Mutating a nanobody against a cupin domain

The target is a Cupin type-2 domain-containing protein: MKIIRSKSFTGDRAWAALDIANMNGITTRLHWTDQPYKWHVNDGEEVFVVLDGQVRMCYREEGVEKETLLEAGDIFYAAVGTEHVARPLGEARILVIETEGSV

The starting nanobody, numbered sequentially like the target, is: QVQLVETGGGLVQAGGSLRLSCAASGRTIEHYDVAWFRQAPGTEREFVALIDAPDYIKYADSVKGRFVISRDNDKNMAYLQMNSLKSEDTAIYYCGAGRHVDVLTYEKPSAYKYWGQGTQVTVSS

The predicted pose of the binder on its target:
Amino acid sequence: MKIIRSKSFTGDRAWAALDIANMNGITTRLHWTDQPYKWHVNDGEEVFVVLDGQVRMCYREEGVEKETLLEAGDIFYAAVGTEHVARPLGEARILVIETEGSV
Amino acid sequence: QVQLVETGGGLVQAGGSLRLSCAASGRTIEHYDVAWFRQAPGTEREFVALIDAPDYIKYADSVKGRFVISRDNDKNMAYLQMNSLKSEDTAIYYCGAGRHVDVLTYEKPSAYKYWGQGTQVTVSS
Repeated sequence: MKIIRSKSFTGDRAWAALDIANMNGITTRLHWTDQPYKWHVNDGEEVFVVLDGQVRMCYREEGVEKETLLEAGDIFYAAVGTEHVARPLGEARILVIETEGSV
Repeated sequence: QVQLVETGGGLVQAGGSLRLSCAASGRTIEHYDVAWFRQAPGTEREFVALIDAPDYIKYADSVKGRFVISRDNDKNMAYLQMNSLKSEDTAIYYCGAGRHVDVLTYEKPSAYKYWGQGTQVTVSS
């Protein structure tokens, strides 16, 4: 067993990943970042949980660009085909649960 | 599935240069972390360089300042420019790819799911 204290994790690069578990093909990872990622389209389902900090989530619905601020405790669910980009405000720590190898 | 094929290996004199290429197919590598490893006879695969999906780059100390990793997402290619080659750089070079490679284990071959078959680099004096 292991205990991971998410607020103590600081990566050496944006979106640095720490593996937590692989549960029958579902990966769980802790990310640290202080930089935005890039726009991408999910080819698998993703659950994105802000554990520390704030993330401006930008996404498109029916071709319309939208955004929302995710604070610690907020959850973003992305179905297959979701186009989005996460932009942290300062440092953020995020739990990502997704299908192994998906984008 | 991602398939990887390395090219560009060969025989080169010490002090010379080579450029290795890693061609990917099956999926775009834009959202993958790509690394080069090498293996000399009788040794384990040794980490050389990493370029992650956001384009952060790490080098092994032994190659820092001499090797340059890069990629071209439009061509689905990764590259290793090797300059100032030394006899100790002689090895089979492998391209590996993984998704969100762990910060503690990125220097281990087990962190990468997909591998090429390798290309031989031989540095003569």

None of these binders has been made or tested, and all structures and outcomes are computed predictions.

Round 1. In CDR1, binder His31 hydrogen-bonds to target Tyr37 and nestles against Tyr37, Lys38, His40 and Val103. Which way does H31R move binding?

Prediction: Sharply downward. No reliable pose emerges, perhaps because a long cation fits poorly beside target Lys38.

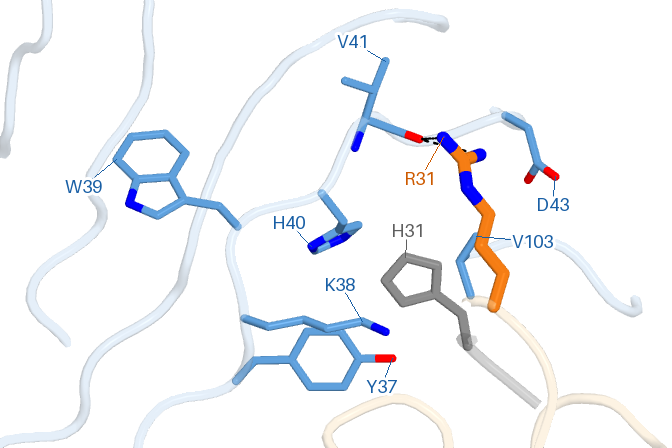
H31R near target Tyr37, Lys38 and His40, with the old side chain gray, the new one orange and the target blue. Here and below, any dashes link polar atoms that lie close in one sampled model; only those that persist from model to model count as bonds in the text.

Round 2. In CDR3, binder Arg99 forms a salt bridge with target Glu98, binder Asp102 touches target Leu18 and Asp19, and binder Val103 meets target Phe9 and Ala16. Do R99T, D102P and V103G together enhance affinity, reduce it or neither?

Prediction: They greatly reduce it. The binder has no dependable placement, and the blame cannot be divided.

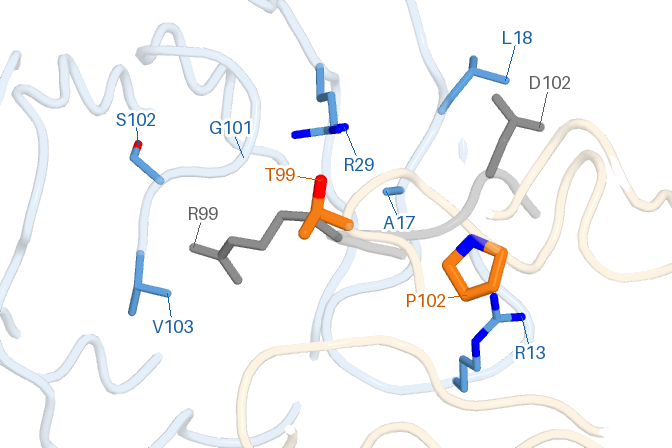
R99T and D102P overlaid on the earlier pose, near target Leu18 and Arg29.

Round 3. Binder Asp52, in CDR2, forms a salt bridge with target Arg13. What happens to binding with D52S?

Prediction: It probably stays level, and Asp52 is retained. The serine hydrogen-bonds to Arg13, suggesting that a neutral polar partner suffices.

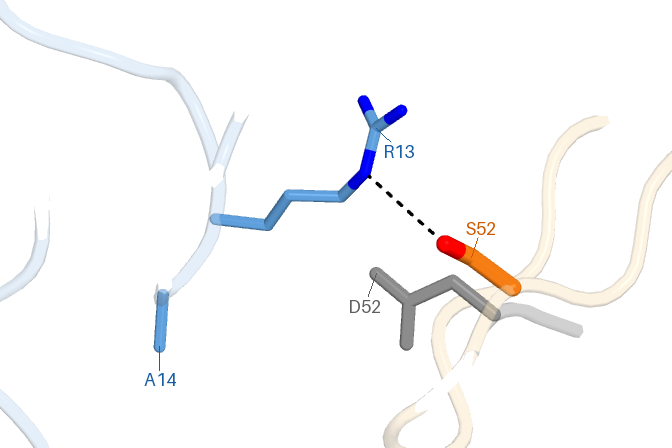
D52S beside target Arg13 and Ala14.

Round 4. Binder Arg27, in CDR1, pairs with target Asp43 and hydrogen-bonds to the Gly101 backbone. How does R27Q affect the bound state?

Prediction: It is destabilised. Glutamine finds no lasting contact, and binder His31 loses target Tyr37, so arginine may anchor the whole loop.

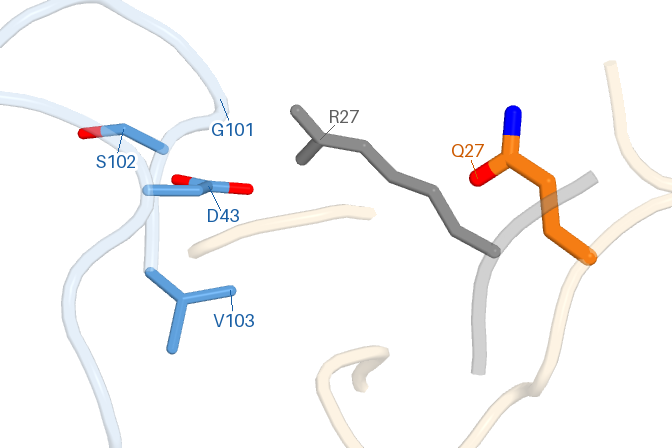
R27Q near target Asp43 and Gly101.

Round 5. Binder Val103 rests on target Phe9 and Ala16 and shares a backbone hydrogen bond with Ala17. Does V103Y shift binding up or down?

Prediction: Upward, making this the best design so far and the basis for further mutations. Tyrosine keeps those contacts and adds target Leu18, probably covering this hydrophobic patch more fully.

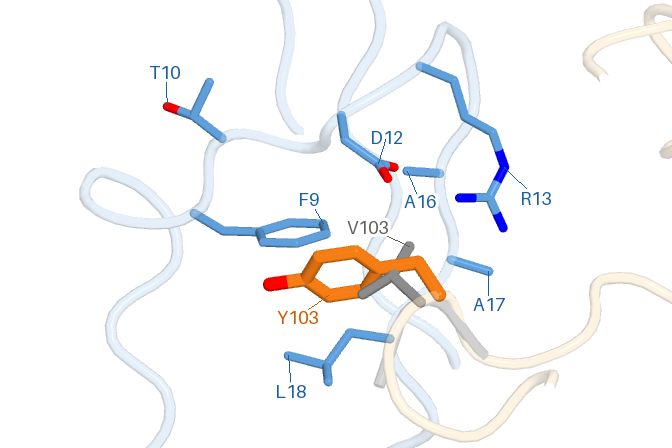
V103Y among target Phe9, Ala16, Ala17 and Leu18.

Round 6. Binder Arg27 holds target Asp43, binder Tyr56 in CDR2 leans on target Arg13, and binder Arg99 hydrogen-bonds to target Arg29 and Ser102. How would you classify R27P, Y56H and R99S together?

Prediction: Strongly affinity-reducing. No convincing complex forms, plausibly because two arginine anchors vanish at once.

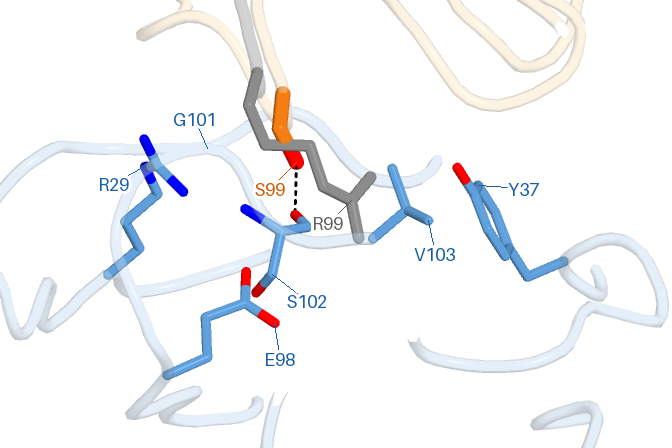
R99S near target Arg29, Glu98 and Ser102.

Round 7. In CDR2, binder Pro54 and Tyr56 touch target Tyr37 and Arg13, respectively. What becomes of binding with P54L and Y56W?

Prediction: It probably improves, and both are carried forward. Leucine reaches target Trp15, Tyr37 and Lys38, while tryptophan stays on Arg13. More buried nonpolar surface may explain the gain, though neither mutation is tested alone.

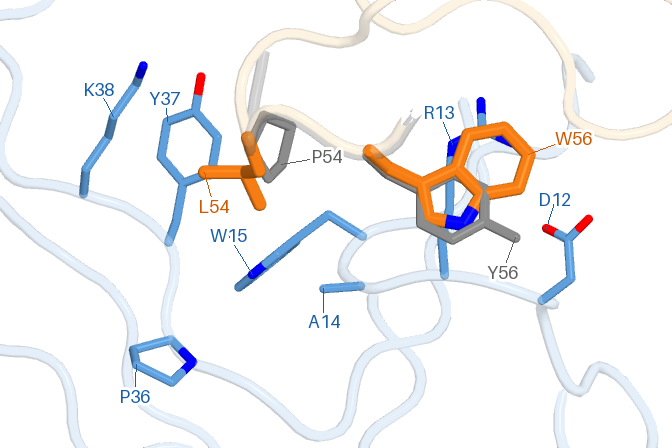
P54L and Y56W by target Arg13, Trp15, Tyr37 and Lys38.

Round 8. Binder Arg27 engages target Asp43 and Gly101, and the backbone of binder Glu30 hydrogen-bonds to target Lys38. What do R27Y and E30Y do to the bound state?

Prediction: They destabilise it. Binder Tyr27 hydrogen-bonds to Asp43, and binder Tyr30 adds contacts with target Lys38 and Trp39. These apparently cannot replace the lost charge pair.

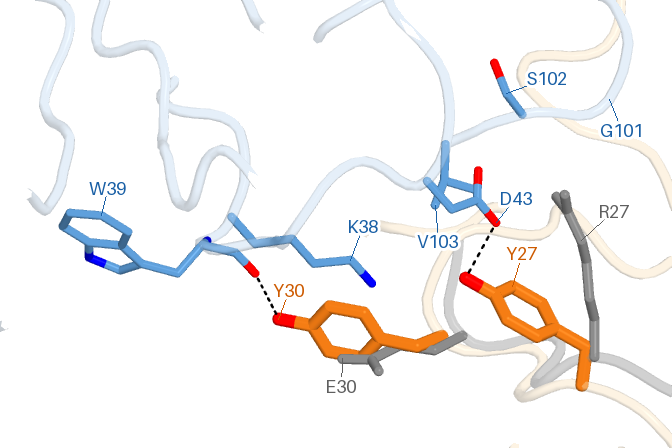
R27Y and E30Y near target Lys38, Trp39 and Asp43.

Round 9. Binder His31 sits against target Tyr37, Lys38, His40 and Val103, binder Arg99 lines the target's C-terminal tail, and binder Val101 grazes target Arg13 and Ala17. Where do H31D, R99S and V101M send binding?

Prediction: Steeply downward. Aspartate keeps only target Val103, and serine hardly reaches the tail. Those losses likely outweigh the methionine's backbone hydrogen bond to Arg13.

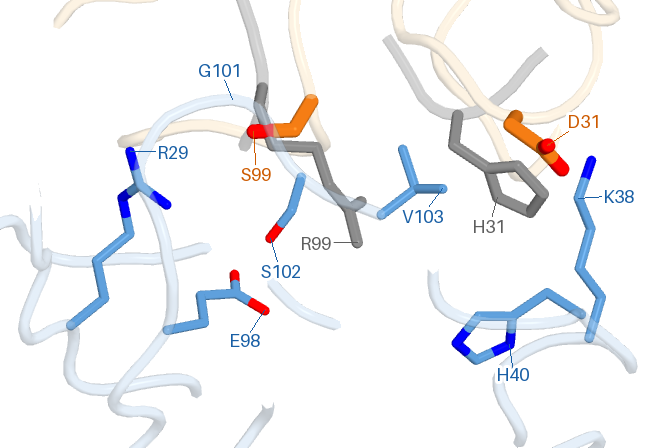
H31D and R99S near target Arg29, Lys38 and Val103.

Round 10. Binder Leu54 touches target Trp15, Tyr37 and Lys38, binder Trp56 covers target Arg13, and binder Asp102 hydrogen-bonds to the backbone of target Asp19. Is combining L54P, W56Y and D102S enhancing, reducing or neutral?

Prediction: Strongly affinity-reducing. Serine only brushes Asp19, the pose shifts, and binder Arg27 loses target Asp43. The reversions undo an earlier gain, and Asp102 may have helped position the binder despite facing a like charge.

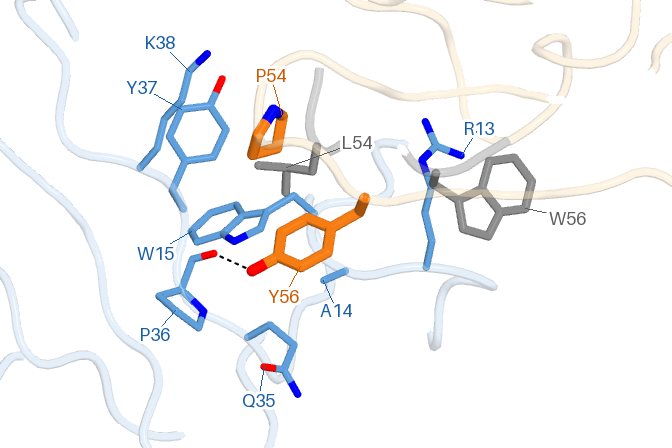
W56Y and L54P near target Trp15, Pro36 and Tyr37.

Round 11. Binder His31 lies against target Tyr37 and His40, while binder Val101 skims target Arg13 and Ala17. What happens to binding with H31D and V101F?

Prediction: It probably deteriorates greatly. Aspartate gains a salt bridge with target Lys38 but leaves Tyr37 and His40, and phenylalanine scarcely meets Ala17. A charge pair seems a poor substitute for ring packing here.

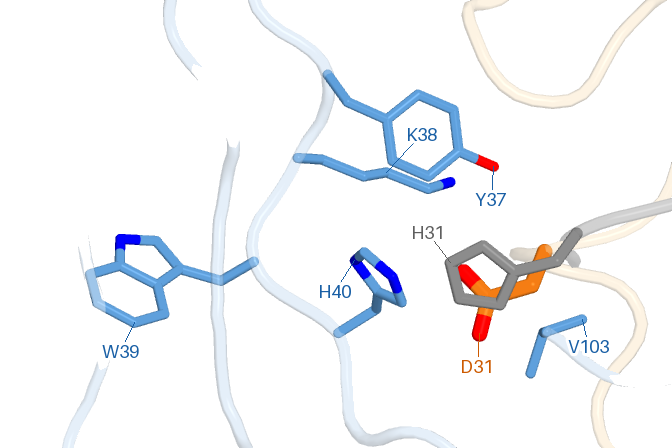
H31D beside target Tyr37, Lys38 and His40.

Round 12. Binder Arg27 bonds with target Asp43 and Gly101, and binder Leu54 spans target Trp15, Tyr37 and Lys38. How does the bound state respond to R27K and L54P?

Prediction: It is destabilised. Lysine preserves both of arginine's interactions, whereas proline loses Lys38. That points toward position 54 without clearing the lysine.

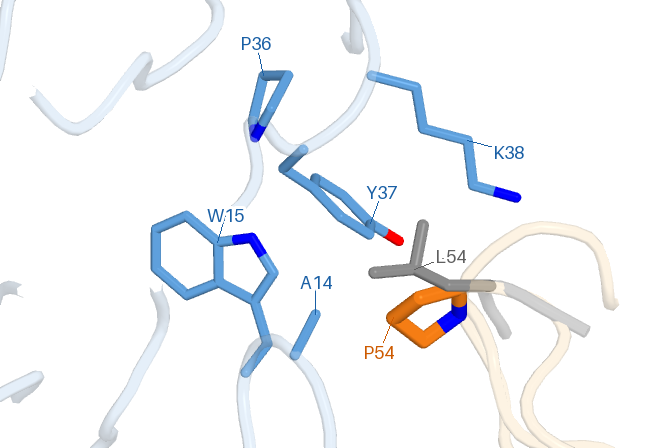
L54P near target Trp15, Tyr37 and Lys38.

Round 13. Binder Tyr32, in CDR1, hydrogen-bonds to the backbone of target Gly101. Which way, if any, does Y32F move binding?

Prediction: No clear change, so Tyr32 stays. Phenylalanine lacks the hydroxyl and merely grazes Gly101, suggesting that this bond contributes little.

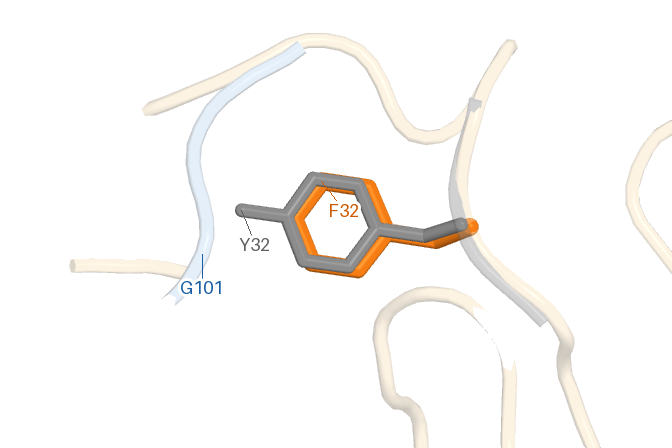
Y32F beside target Gly101.

Round 14. Binder Ala53, in CDR2, hydrogen-bonds through its backbone to target Lys38. How would you classify the effect of A53G on affinity?

Prediction: Neutral, and it is not adopted. Glycine makes the same bond, so the methyl group looks dispensable.

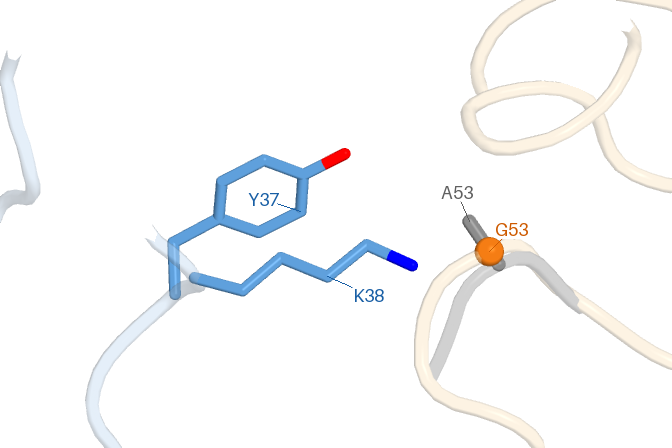
A53G beside target Tyr37 and Lys38.

Round 15. The backbone of binder Glu30 holds target Lys38. Binder Asp33 and Tyr106 lightly touch target Arg13, the latter also Asp12. What becomes of binding with E30Q, D33S and Y106I?

Prediction: It probably deteriorates. Glutamine keeps the backbone bond, serine has no stable partner, and isoleucine brushes Arg13. These small changes do not explain the drop, though hydrogen bonds lost by binder Tyr32 and Arg99 might.

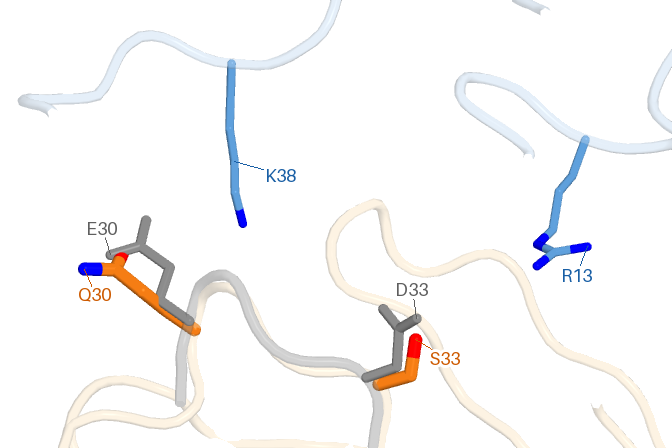
E30Q and D33S near target Arg13 and Lys38.

Round 16. Binder Glu30 and Leu54 both meet target Lys38, and the leucine also touches Trp15 and Tyr37. How do E30W and L54F affect the bound state?

Prediction: It is destabilised. Tryptophan adds packing against Lys38 and phenylalanine adds target Ala14, so the contacts offer no clear reason.

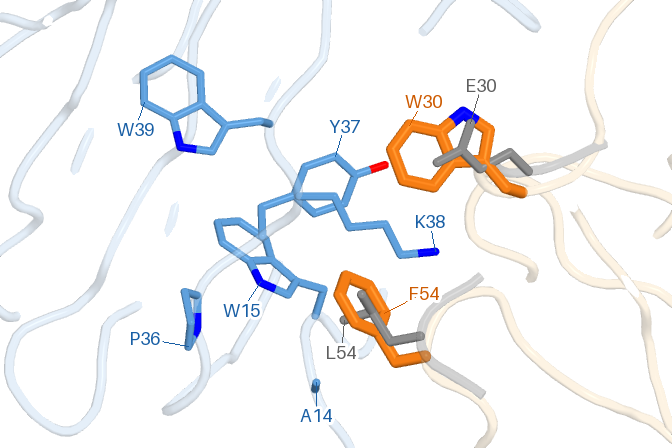
L54F and E30W by target Ala14, Trp15, Tyr37 and Lys38.

Round 17. Binder Glu30, His31 and Leu54 all contact target Lys38, and the latter two share Tyr37. In which direction do E30L, H31S and L54V take binding?

Prediction: Far downward. No trustworthy pose remains. Losing the ring at binder position 31 is a plausible cause, though it is not isolated here.

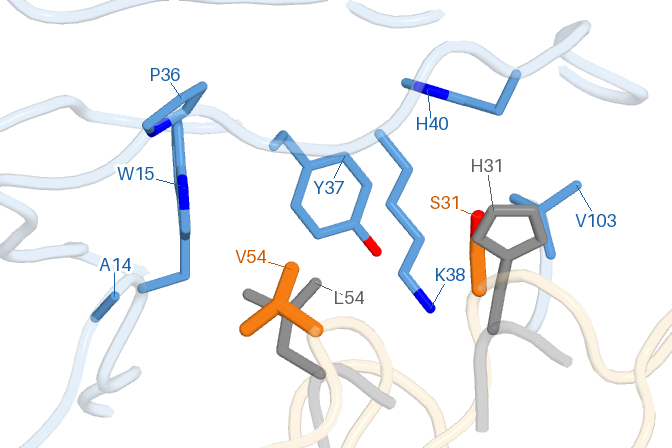
H31S and L54V near target Tyr37, Lys38 and His40.

Round 18. Binder Tyr32 bonds to target Gly101, while binder Tyr103 covers target Phe9, Ala17 and Leu18 and pairs backbones with Ala17. Do Y32L and Y103P enhance affinity, reduce it or neither?

Prediction: They reduce it. Leucine makes no lasting contact. Proline still lies on the hydrophobic patch but loses the Ala17 hydrogen bond, likely because it has no backbone NH.

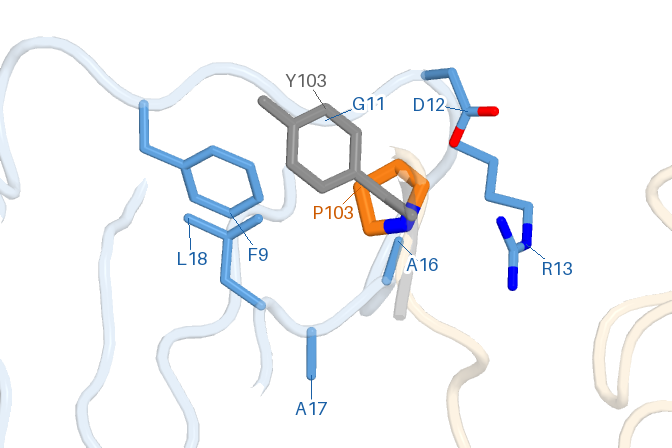
Y103P among target Phe9, Ala16, Ala17 and Leu18.

Round 19. Binder His31 hydrogen-bonds to target Tyr37, the backbone of binder Ala53 holds target Lys38, and binder Val101 skims target Arg13 and Ala17. What happens to binding with H31F, A53P and V101P?

Prediction: It probably improves, and all three are kept. Phenylalanine sits against target Tyr37, Lys38, His40 and Val103 without the hydrogen bond, and both prolines retain their predecessors' contacts. A more hydrophobic ring or stiffer loops could be responsible, but their effects cannot be separated.

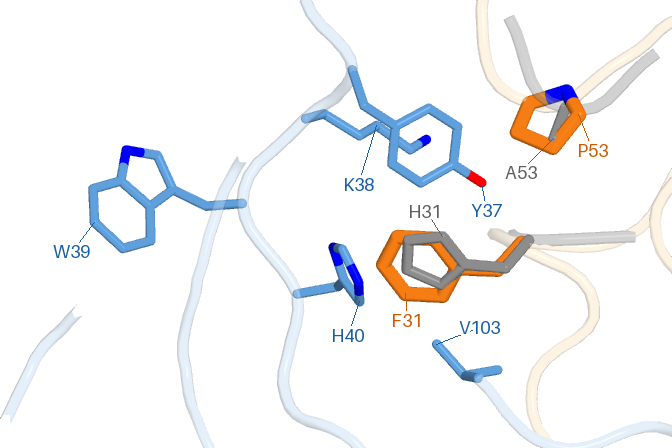
H31F and A53P by target Tyr37, Lys38, His40 and Val103.

The best design overall carries H31F, A53P, P54L, Y56W, V101P and V103Y, and is predicted to bind far better than the start: QVQLVETGGGLVQAGGSLRLSCAASGRTIEFYDVAWFRQAPGTEREFVALIDPLDWIKYADSVKGRFVISRDNDKNMAYLQMNSLKSEDTAIYYCGAGRHPDYLTYEKPSAYKYWGQGTQVTVSS

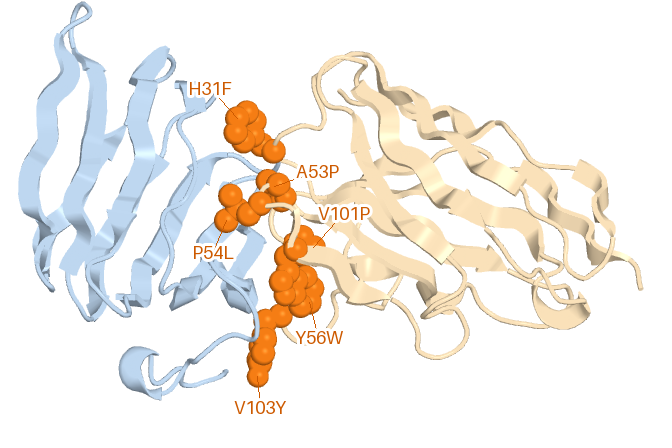
The final complex, with the target pale blue, the binder pale orange and mutated side chains as orange spheres.

Against this target, the predictions favor aromatic rings at two binder positions: 31, against target Tyr37, Lys38 and His40, and 103, over target Phe9 with the backbone bond to Ala17 intact. They also favor binder Arg27 opposite target Asp43. On evidence from combined mutations only, they favor keeping binder Arg99 along the target's tail and binder Asp102 at target Asp19, placing binder Leu54 and Trp56 on target Tyr37 and Arg13, and using prolines at binder positions 53 and 101.

The binder's Asp52 charge, Tyr32 hydroxyl and Ala53 methyl each appear optional. The predictions disfavor charged or small residues at position 31, neutral ones at 27 and short ones at 99. Designs with proline at 103 or bulky aromatics at 30 also fare worse, the latter despite gaining contacts.